# Reshaping a minibinder against an OmpR/PhoB-type domain

Let us begin with a phenylalanine. It sat on a helix of our target, an OmpR/PhoB-type domain-containing protein from Bacteroidota, and side chains from two helices of a 79-residue minibinder gathered around its ring.

The target: MSFQIGQSTYVIEQRTLFIKDKEGIKLTPREAALFEFLLEHKNDIVTREAVLQKIWSQTDYFAGRSMDVYINRLRNHLKQDASITIHSIRSLGYRLED

The starting binder: GKEYRFFIFRRLREKLEIIKLLIKEGDPEEARRLFEEVREEFRRIVNGEERSRESDRFFRYFATVEDYLDEEEEKRRRR

Folding the sequences together gives this model.
Amino acid sequence: MSFQIGQSTYVIEQRTLFIKDKEGIKLTPREAALFEFLLEHKNDIVTREAVLQKIWSQTDYFAGRSMDVYINRLRNHLKQDASITIHSIRSLGYRLED
Amino acid sequence: GKEYRFFIFRRLREKLEIIKLLIKEGDPEEARRLFEEVREEFRRIVNGEERSRESDRFFRYFATVEDYLDEEEEKRRRR
């Protein structure tokens, strides 16, 4: 199953992003889980708590720090498609936009 | 203090290196056990503490090792 996002394509079964139809970037299992959760709610806010509970099953400080790492990794993976943005919504959460 | 955190992060990073070797040499079950011990030890020490350049670097490395472990475990399940 594939999804269009911005000018790019994500193939779920392969955990692979084809940024602007270029070479695929394979996501790690946790990167994929996070991205797919944001993609499921594309253009809507997902709270930090919802992300932490869904992906880390914990909402403590350690889980939050880990989440920050993966959000930054996804931003780096997506950076060549300027039409895609992961917005940090101050103190609320994130919104994946295209 | 800073000296205490430096030694702790160094020790935990050394354990992460051992975990990487265990994965490479084909013992991912032991690698997972040690990784979870590192996670718990770090959680006790750093929980609630303000961000620092040292902790940011550690969390990035910790995530890299976790990804490596997750990938190897996924490969085993596909066999």
């Amino acid at each position: 199953m594939s999804f269009q996002i911005g000018q790019s394509t994500y193939v779920i079964e392969q955990r692979t992003l084809f940024i602007k139809d270029k070479e695929g970037i394979k996501l790690t299992p946790r990167e994929a889980a996070l991205f797919e959760f944001l993609l499921e709610h594309k253009n809507d806010i997902v709270t930090r708590e919802a992300v932490l509970q869904k992906i880390w099953s914990q909402t403590d400080y350690f889980a939050g720090r880990s989440m920050d790492v993966y959000i930054n990794r996804l931003r780096n993976h997506l950076k060549q498609d300027a039409s895609i943005t992961i917005h940090s919504i101050r103190s609320l959460g994130y919104r994946l936009e295209d | 203090g800073k000296e205490y955190r430096f030694f702790i992060f160094r020790r935990l990073r050394e354990k992460l290196e051992i975990i990487k070797l265990l994965i490479k040499e084909g013992d991912p079950e032991e690698a997972r056990r040690l990784f979870e011990e590192v996670r718990e030890e770090f959680r006790r020490i750093v929980n609630g503490e303000e961000r620092s350049r040292e902790s940011d670097r550690f969390f990035r490395y910790f995530a890299t090792v976790e990804d490596y472990l997750d990938e190897e475990e996924e490969k085993r399940r596909r066999r």

Every structure and binding outcome here was computed, and none was measured. At each step, a script made replacements in the best design so far, which we will call the parent sequence.

## Step 1: F59L

Binder F59, in helix 3, lay against that phenylalanine, target F62, and against target R65. When F59L was introduced, the predicted complex was weaker. No reliable pose emerged, suggesting that leucine could not stand in for the broad aromatic ring.

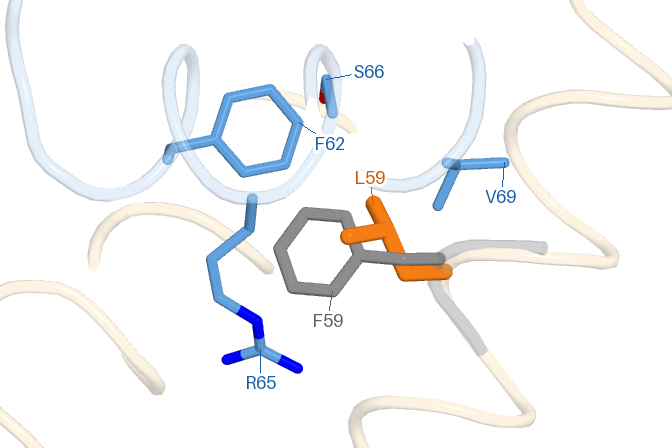
F59L near target F62, R65, S66 and V69, with the old side chain gray, the new one orange and target residues blue. Only one of the repeated predictions is pictured each time, with dashes for its possible hydrogen bonds; only those that persist from model to model count as bonds in the text.

## Step 2: R39E

Binder R39 also touched target F62, from helix 2. With R39E in the binder, predicted affinity held. Glutamate kept the contact, so packing may have mattered more than charge in this background. The parent sequence stayed unchanged.

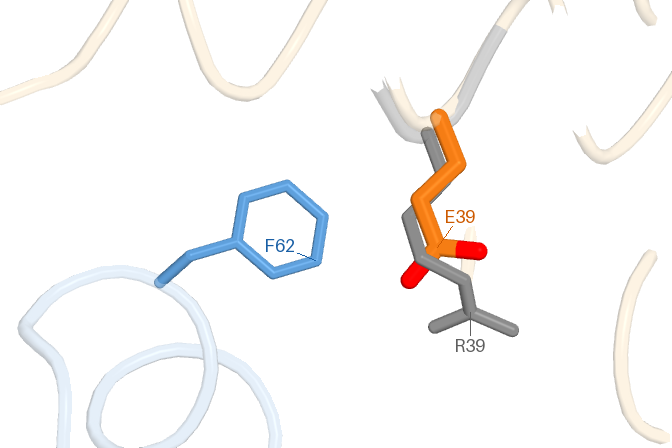
R39E beside target F62.

## Step 3: D67S

In helix 3, binder D67 hydrogen-bonded to target T28 and Y70 and formed a salt bridge with target R73. The D67S variant lost predicted strength against the parent sequence. Its placement became uncertain, probably because a short, neutral serine could not sustain that network.

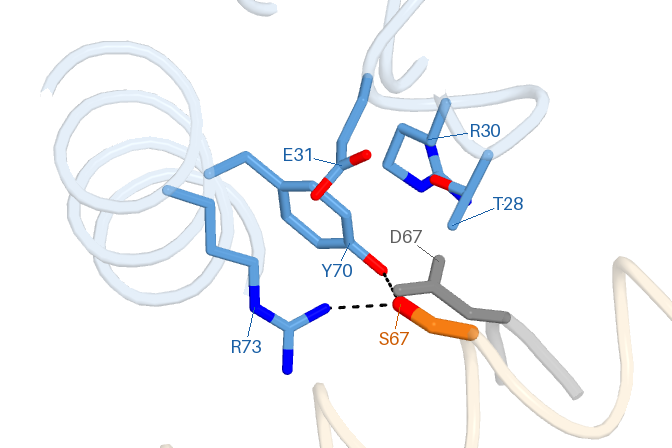
D67S among target T28, R30, E31, Y70 and R73.

## Step 4: N47I+E74A

The binder's loop residue N47 grazed target Y61 and F62, while its E74, in helix 3, paired with target R15. Predicted binding after N47I+E74A was about unchanged, and the pair was left behind. Neither new residue made steady contact, though a new salt bridge from binder D70 to target R30 may have offset the lost one.

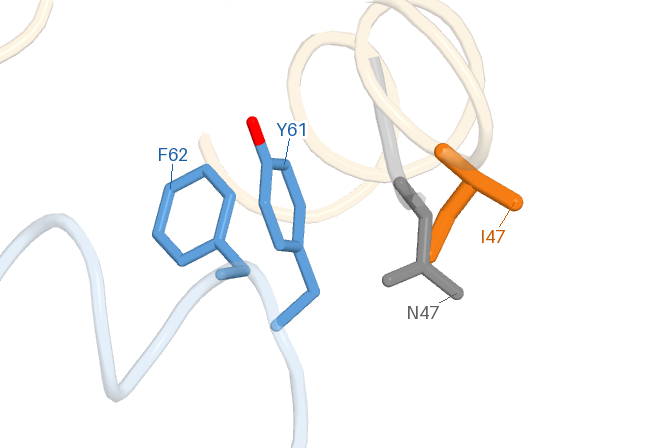
N47I near target Y61 and F62.

## Step 5: F42Y

Back in helix 2, binder F42 rested on target F62. With F42Y, the binder was expected to bind more avidly, and this became the parent sequence. Tyrosine kept the ring contact, binder F58 joined in, and binder E66 and D70 gained contacts with target R30. Perhaps the whole interface settled more closely.

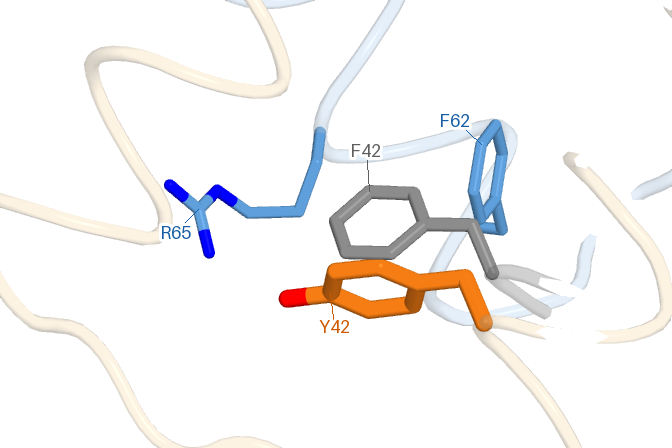
F42Y beside target F62 and R65.

## Step 6: E74V

Binder E74 still had its salt bridge to target R15. E74V seemed to enhance predicted affinity and was carried forward. Valine gave up the bridge and leaned on target P29. That nonpolar contact, which alanine had not made, was plausibly worth more than a charge pair competing with water.

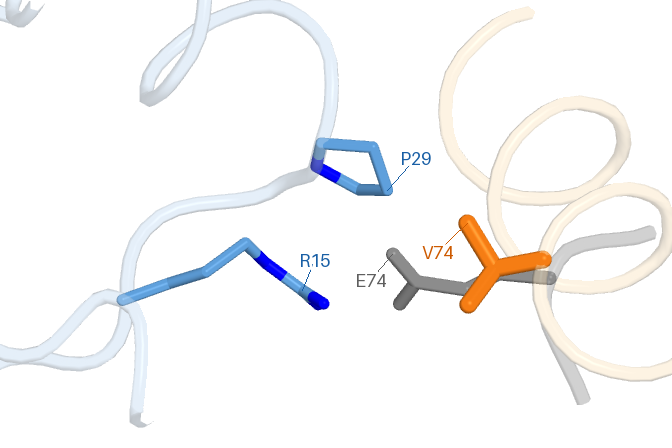
E74V near target R15 and P29.

## Step 7: R43K+E66L

From helix 2, binder R43 hydrogen-bonded to target Q58, paired with target D60 and touched target F62. From helix 3, binder E66 paired with target R30. When R43K+E66L was introduced, the modelled complex was about as tight, so the parent sequence stood.

Lysine lost the bond to target Q58, leucine lay against target R30 and Y70, and binder T64 lost its hydrogen bond to target R73. Gains and losses may have cancelled.

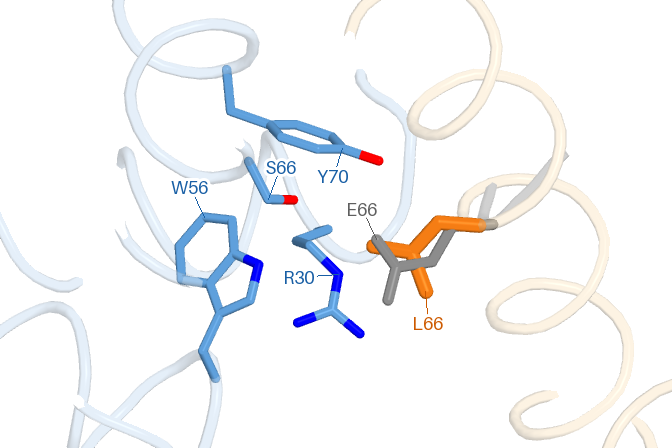
E66L among target R30, W56, S66 and Y70.

## Step 8: S55Q+D70R

Along helix 3, binder S55 hydrogen-bonded to target R65, while binder D70 touched target P29 and paired with target R30. With S55Q+D70R in the binder, predicted affinity fell sharply, and no dependable pose remained. Repulsion between the new arginine and target R30 was a likely cause, but we cannot separate it from the glutamine's effect.

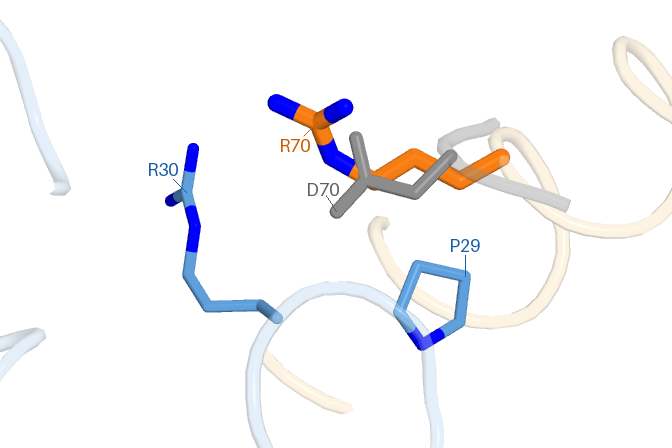
D70R beside target P29 and R30.

## Step 9: E66L+D70E

Binder E66 and D70 both formed salt bridges with target R30. The interaction computed for E66L+D70E lost strength against the parent sequence. Both new residues touched that arginine and the glutamate still paired with it, so the cost may have come from removing one acid, lengthening the other, or both.

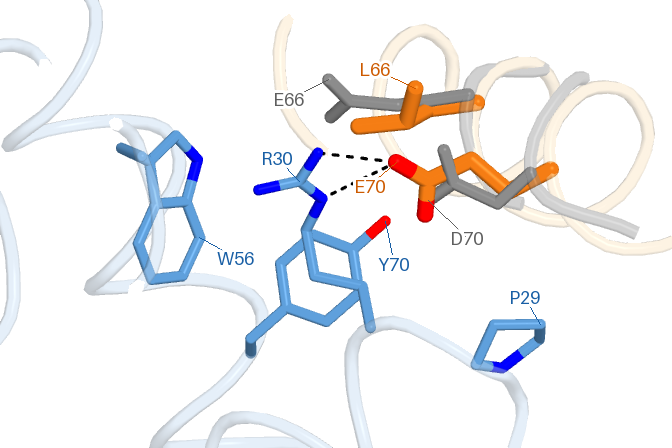
E66L+D70E near target P29, R30, W56 and Y70.

## Step 10: R39E

Binder R39 still lay against target F62, now in a parent sequence carrying F42Y+E74V. Predicted binding after R39E was greatly reduced. The local contact survived, but binder E66 stopped packing against target R30, binder D70 lost its salt bridge, and binder V74 left target P29. Notice that this replacement had been harmless earlier; here it may have shifted how the binder sat.

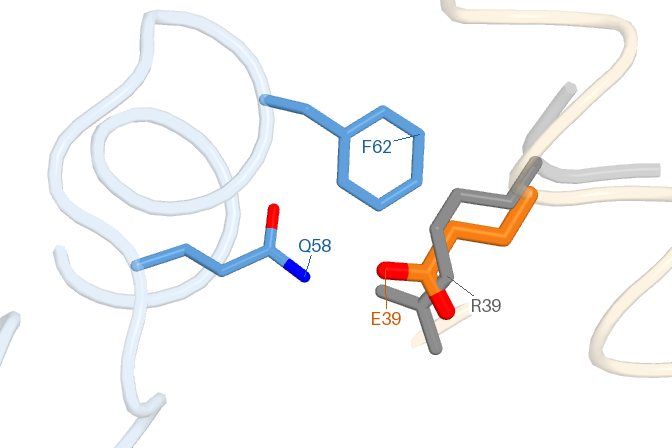
R39E near target Q58 and F62.

## Step 11: A63V

Binder A63, in helix 3, nestled against target V69 and Y70, with a backbone hydrogen bond to the latter. With A63V, the binder was expected to bind far less avidly. It found no convincing pose, suggesting too little room for a branched side chain.

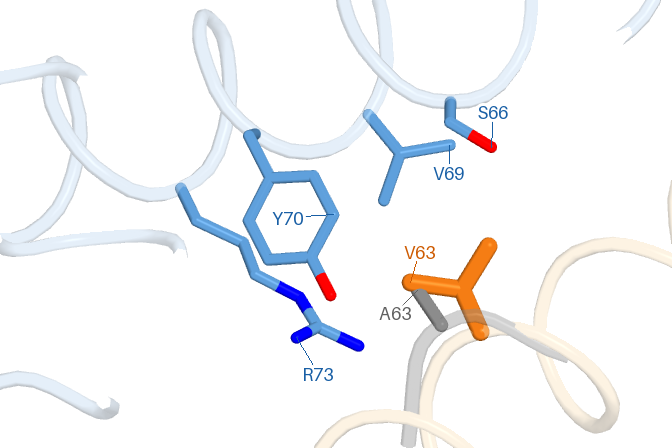
A63V among target S66, V69, Y70 and R73.

## Step 12: A63M

The same alanine, against target V69 and Y70, next became a flexible, unbranched methionine. A63M seemed to diminish predicted affinity severely. The pose was again uncertain, which pointed to size as the difficulty.

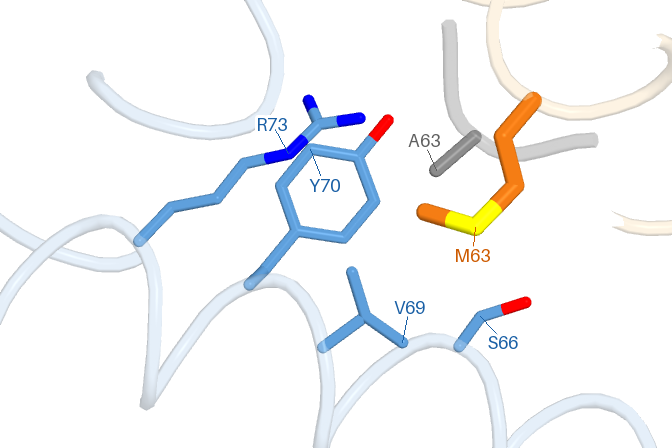
A63M among target S66, V69, Y70 and R73.

## Step 13: D70E

Binder D70, touching target P29 and paired with target R30, was now changed alone. When D70E was introduced, the predicted complex was much weaker. The salt bridge remained, but packing on target P29 disappeared, as did that of binder E66 on target R30. The longer acid apparently fitted poorly, and it had cost less alongside E66L.

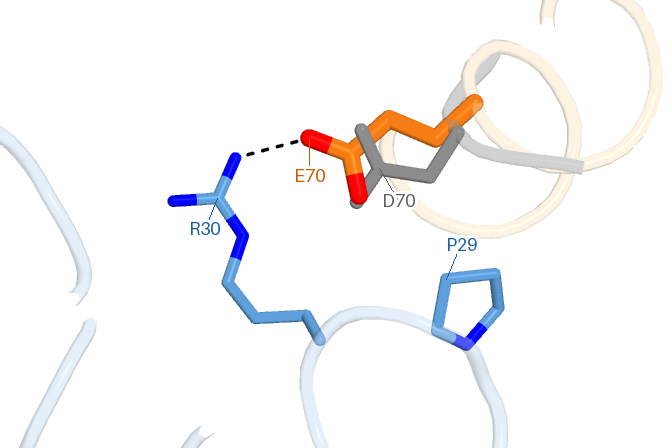
D70E beside target P29 and R30.

## Step 14: F59I

Binder F59 lay across target F62 and R65. With F59I in the binder, predicted affinity fell steeply. Isoleucine touched both, and target V69 too, but binder R51, S55 and F58 lost contacts with target D68, R65 and F62, respectively. Together with the leucine result, this suggested that the flat ring helped seat its neighbours.

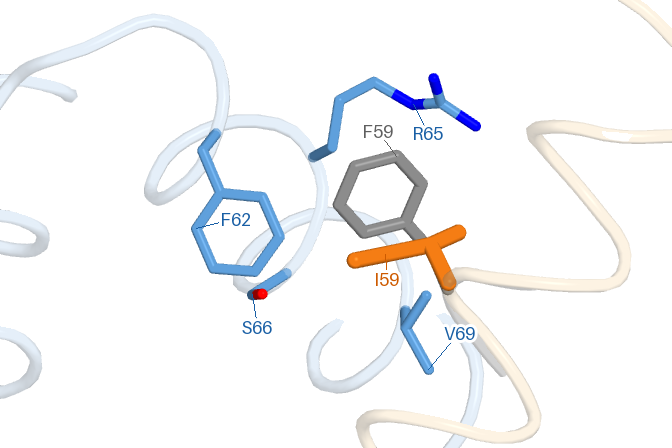
F59I near target F62, R65, S66 and V69.

## Step 15: A63L

We returned to binder A63 and its contacts with target V69 and Y70. The A63L variant lost a great deal of predicted strength. Leucine reached target S66 as well, and other contacts appeared, yet binder R51, S55 and F58 suffered the same losses as with F59I. The added bulk probably pushed helix 3 out of position.

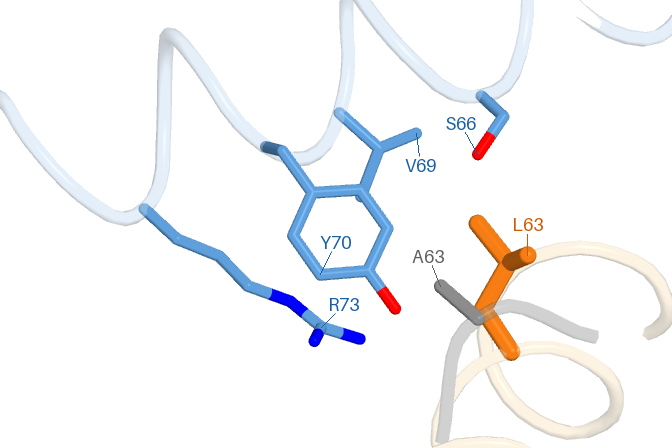
A63L among target S66, V69, Y70 and R73.

## Step 16: R43K

Binder R43, which contacted target Q58, D60 and F62, was now replaced by itself. Predicted binding after R43K improved, giving a new parent sequence. Lysine dropped the hydrogen bond but kept the other contacts, and both it and binder Y42 now touched target Y61. That packing may explain the gain, which E66L had apparently cancelled in step 7.

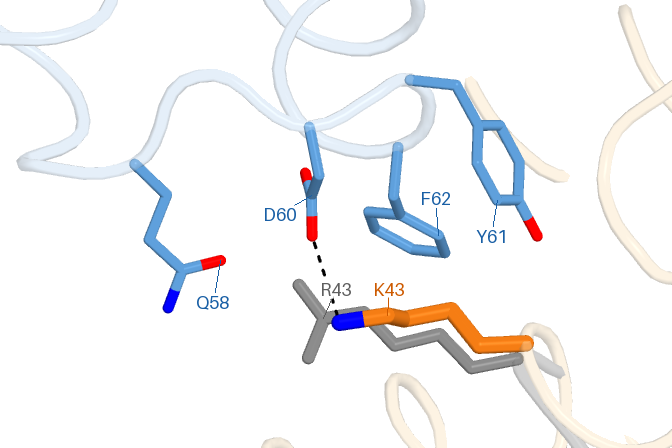
R43K among target Q58, D60, Y61 and F62.

## Step 17: E14G+G48P

Binder E14, in helix 1, had no lasting target contact, and the binder's loop residue G48 only brushed target Y61. With E14G+G48P, the binder was expected to bind more avidly, and both replacements were kept. The new glycine made no steady contact, while proline settled against target Y61 and binder R51 lost its packing on target R65 and its bridge to target D68. Proline may have helped through packing or by stiffening the loop, but neither replacement was tested alone.

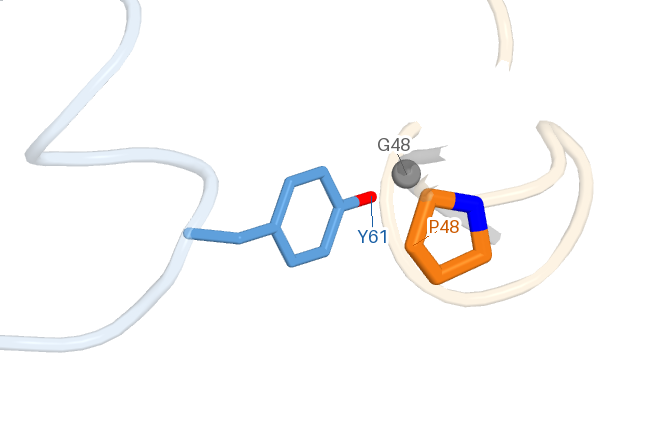
G48P beside target Y61.

## E14G+F42Y+R43K+G48P+E74V

These replacements together made the best design, predicted to bind far better than the start.

Its sequence: GKEYRFFIFRRLRGKLEIIKLLIKEGDPEEARRLFEEVREEYKRIVNPEERSRESDRFFRYFATVEDYLDEEEVKRRRR

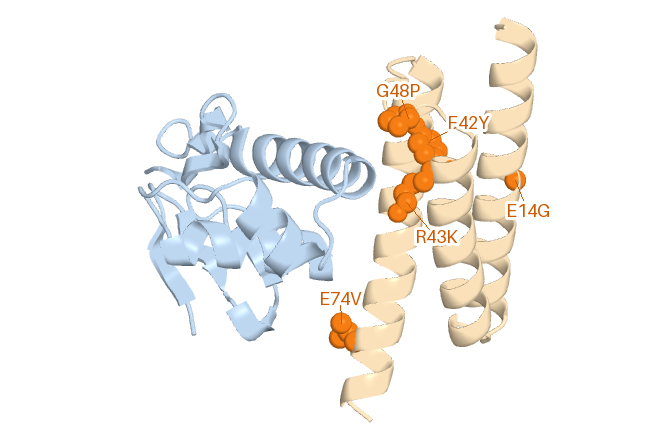
The final complex, with the target pale blue, the binder pale orange and side chains that differ from the start as orange spheres.

So what did this target want? Around target Y61 and F62, the predictions favored aromatic residues at binder positions 42 and 59, specifically tyrosine and phenylalanine, with lysine at 43 and possibly proline at 48. Against target V69 and Y70, they favored a small alanine at binder position 63. Target R30 and R73 were best met by the binder's acids E66, D67 and D70, and target P29 by a nonpolar valine at binder position 74.

Within the binder, the predictions argued against bulk at 63, aliphatic side chains at 59, serine at 67, a longer acid or probably a positive charge at 70, and, once F42Y+E74V was present, glutamate at 39.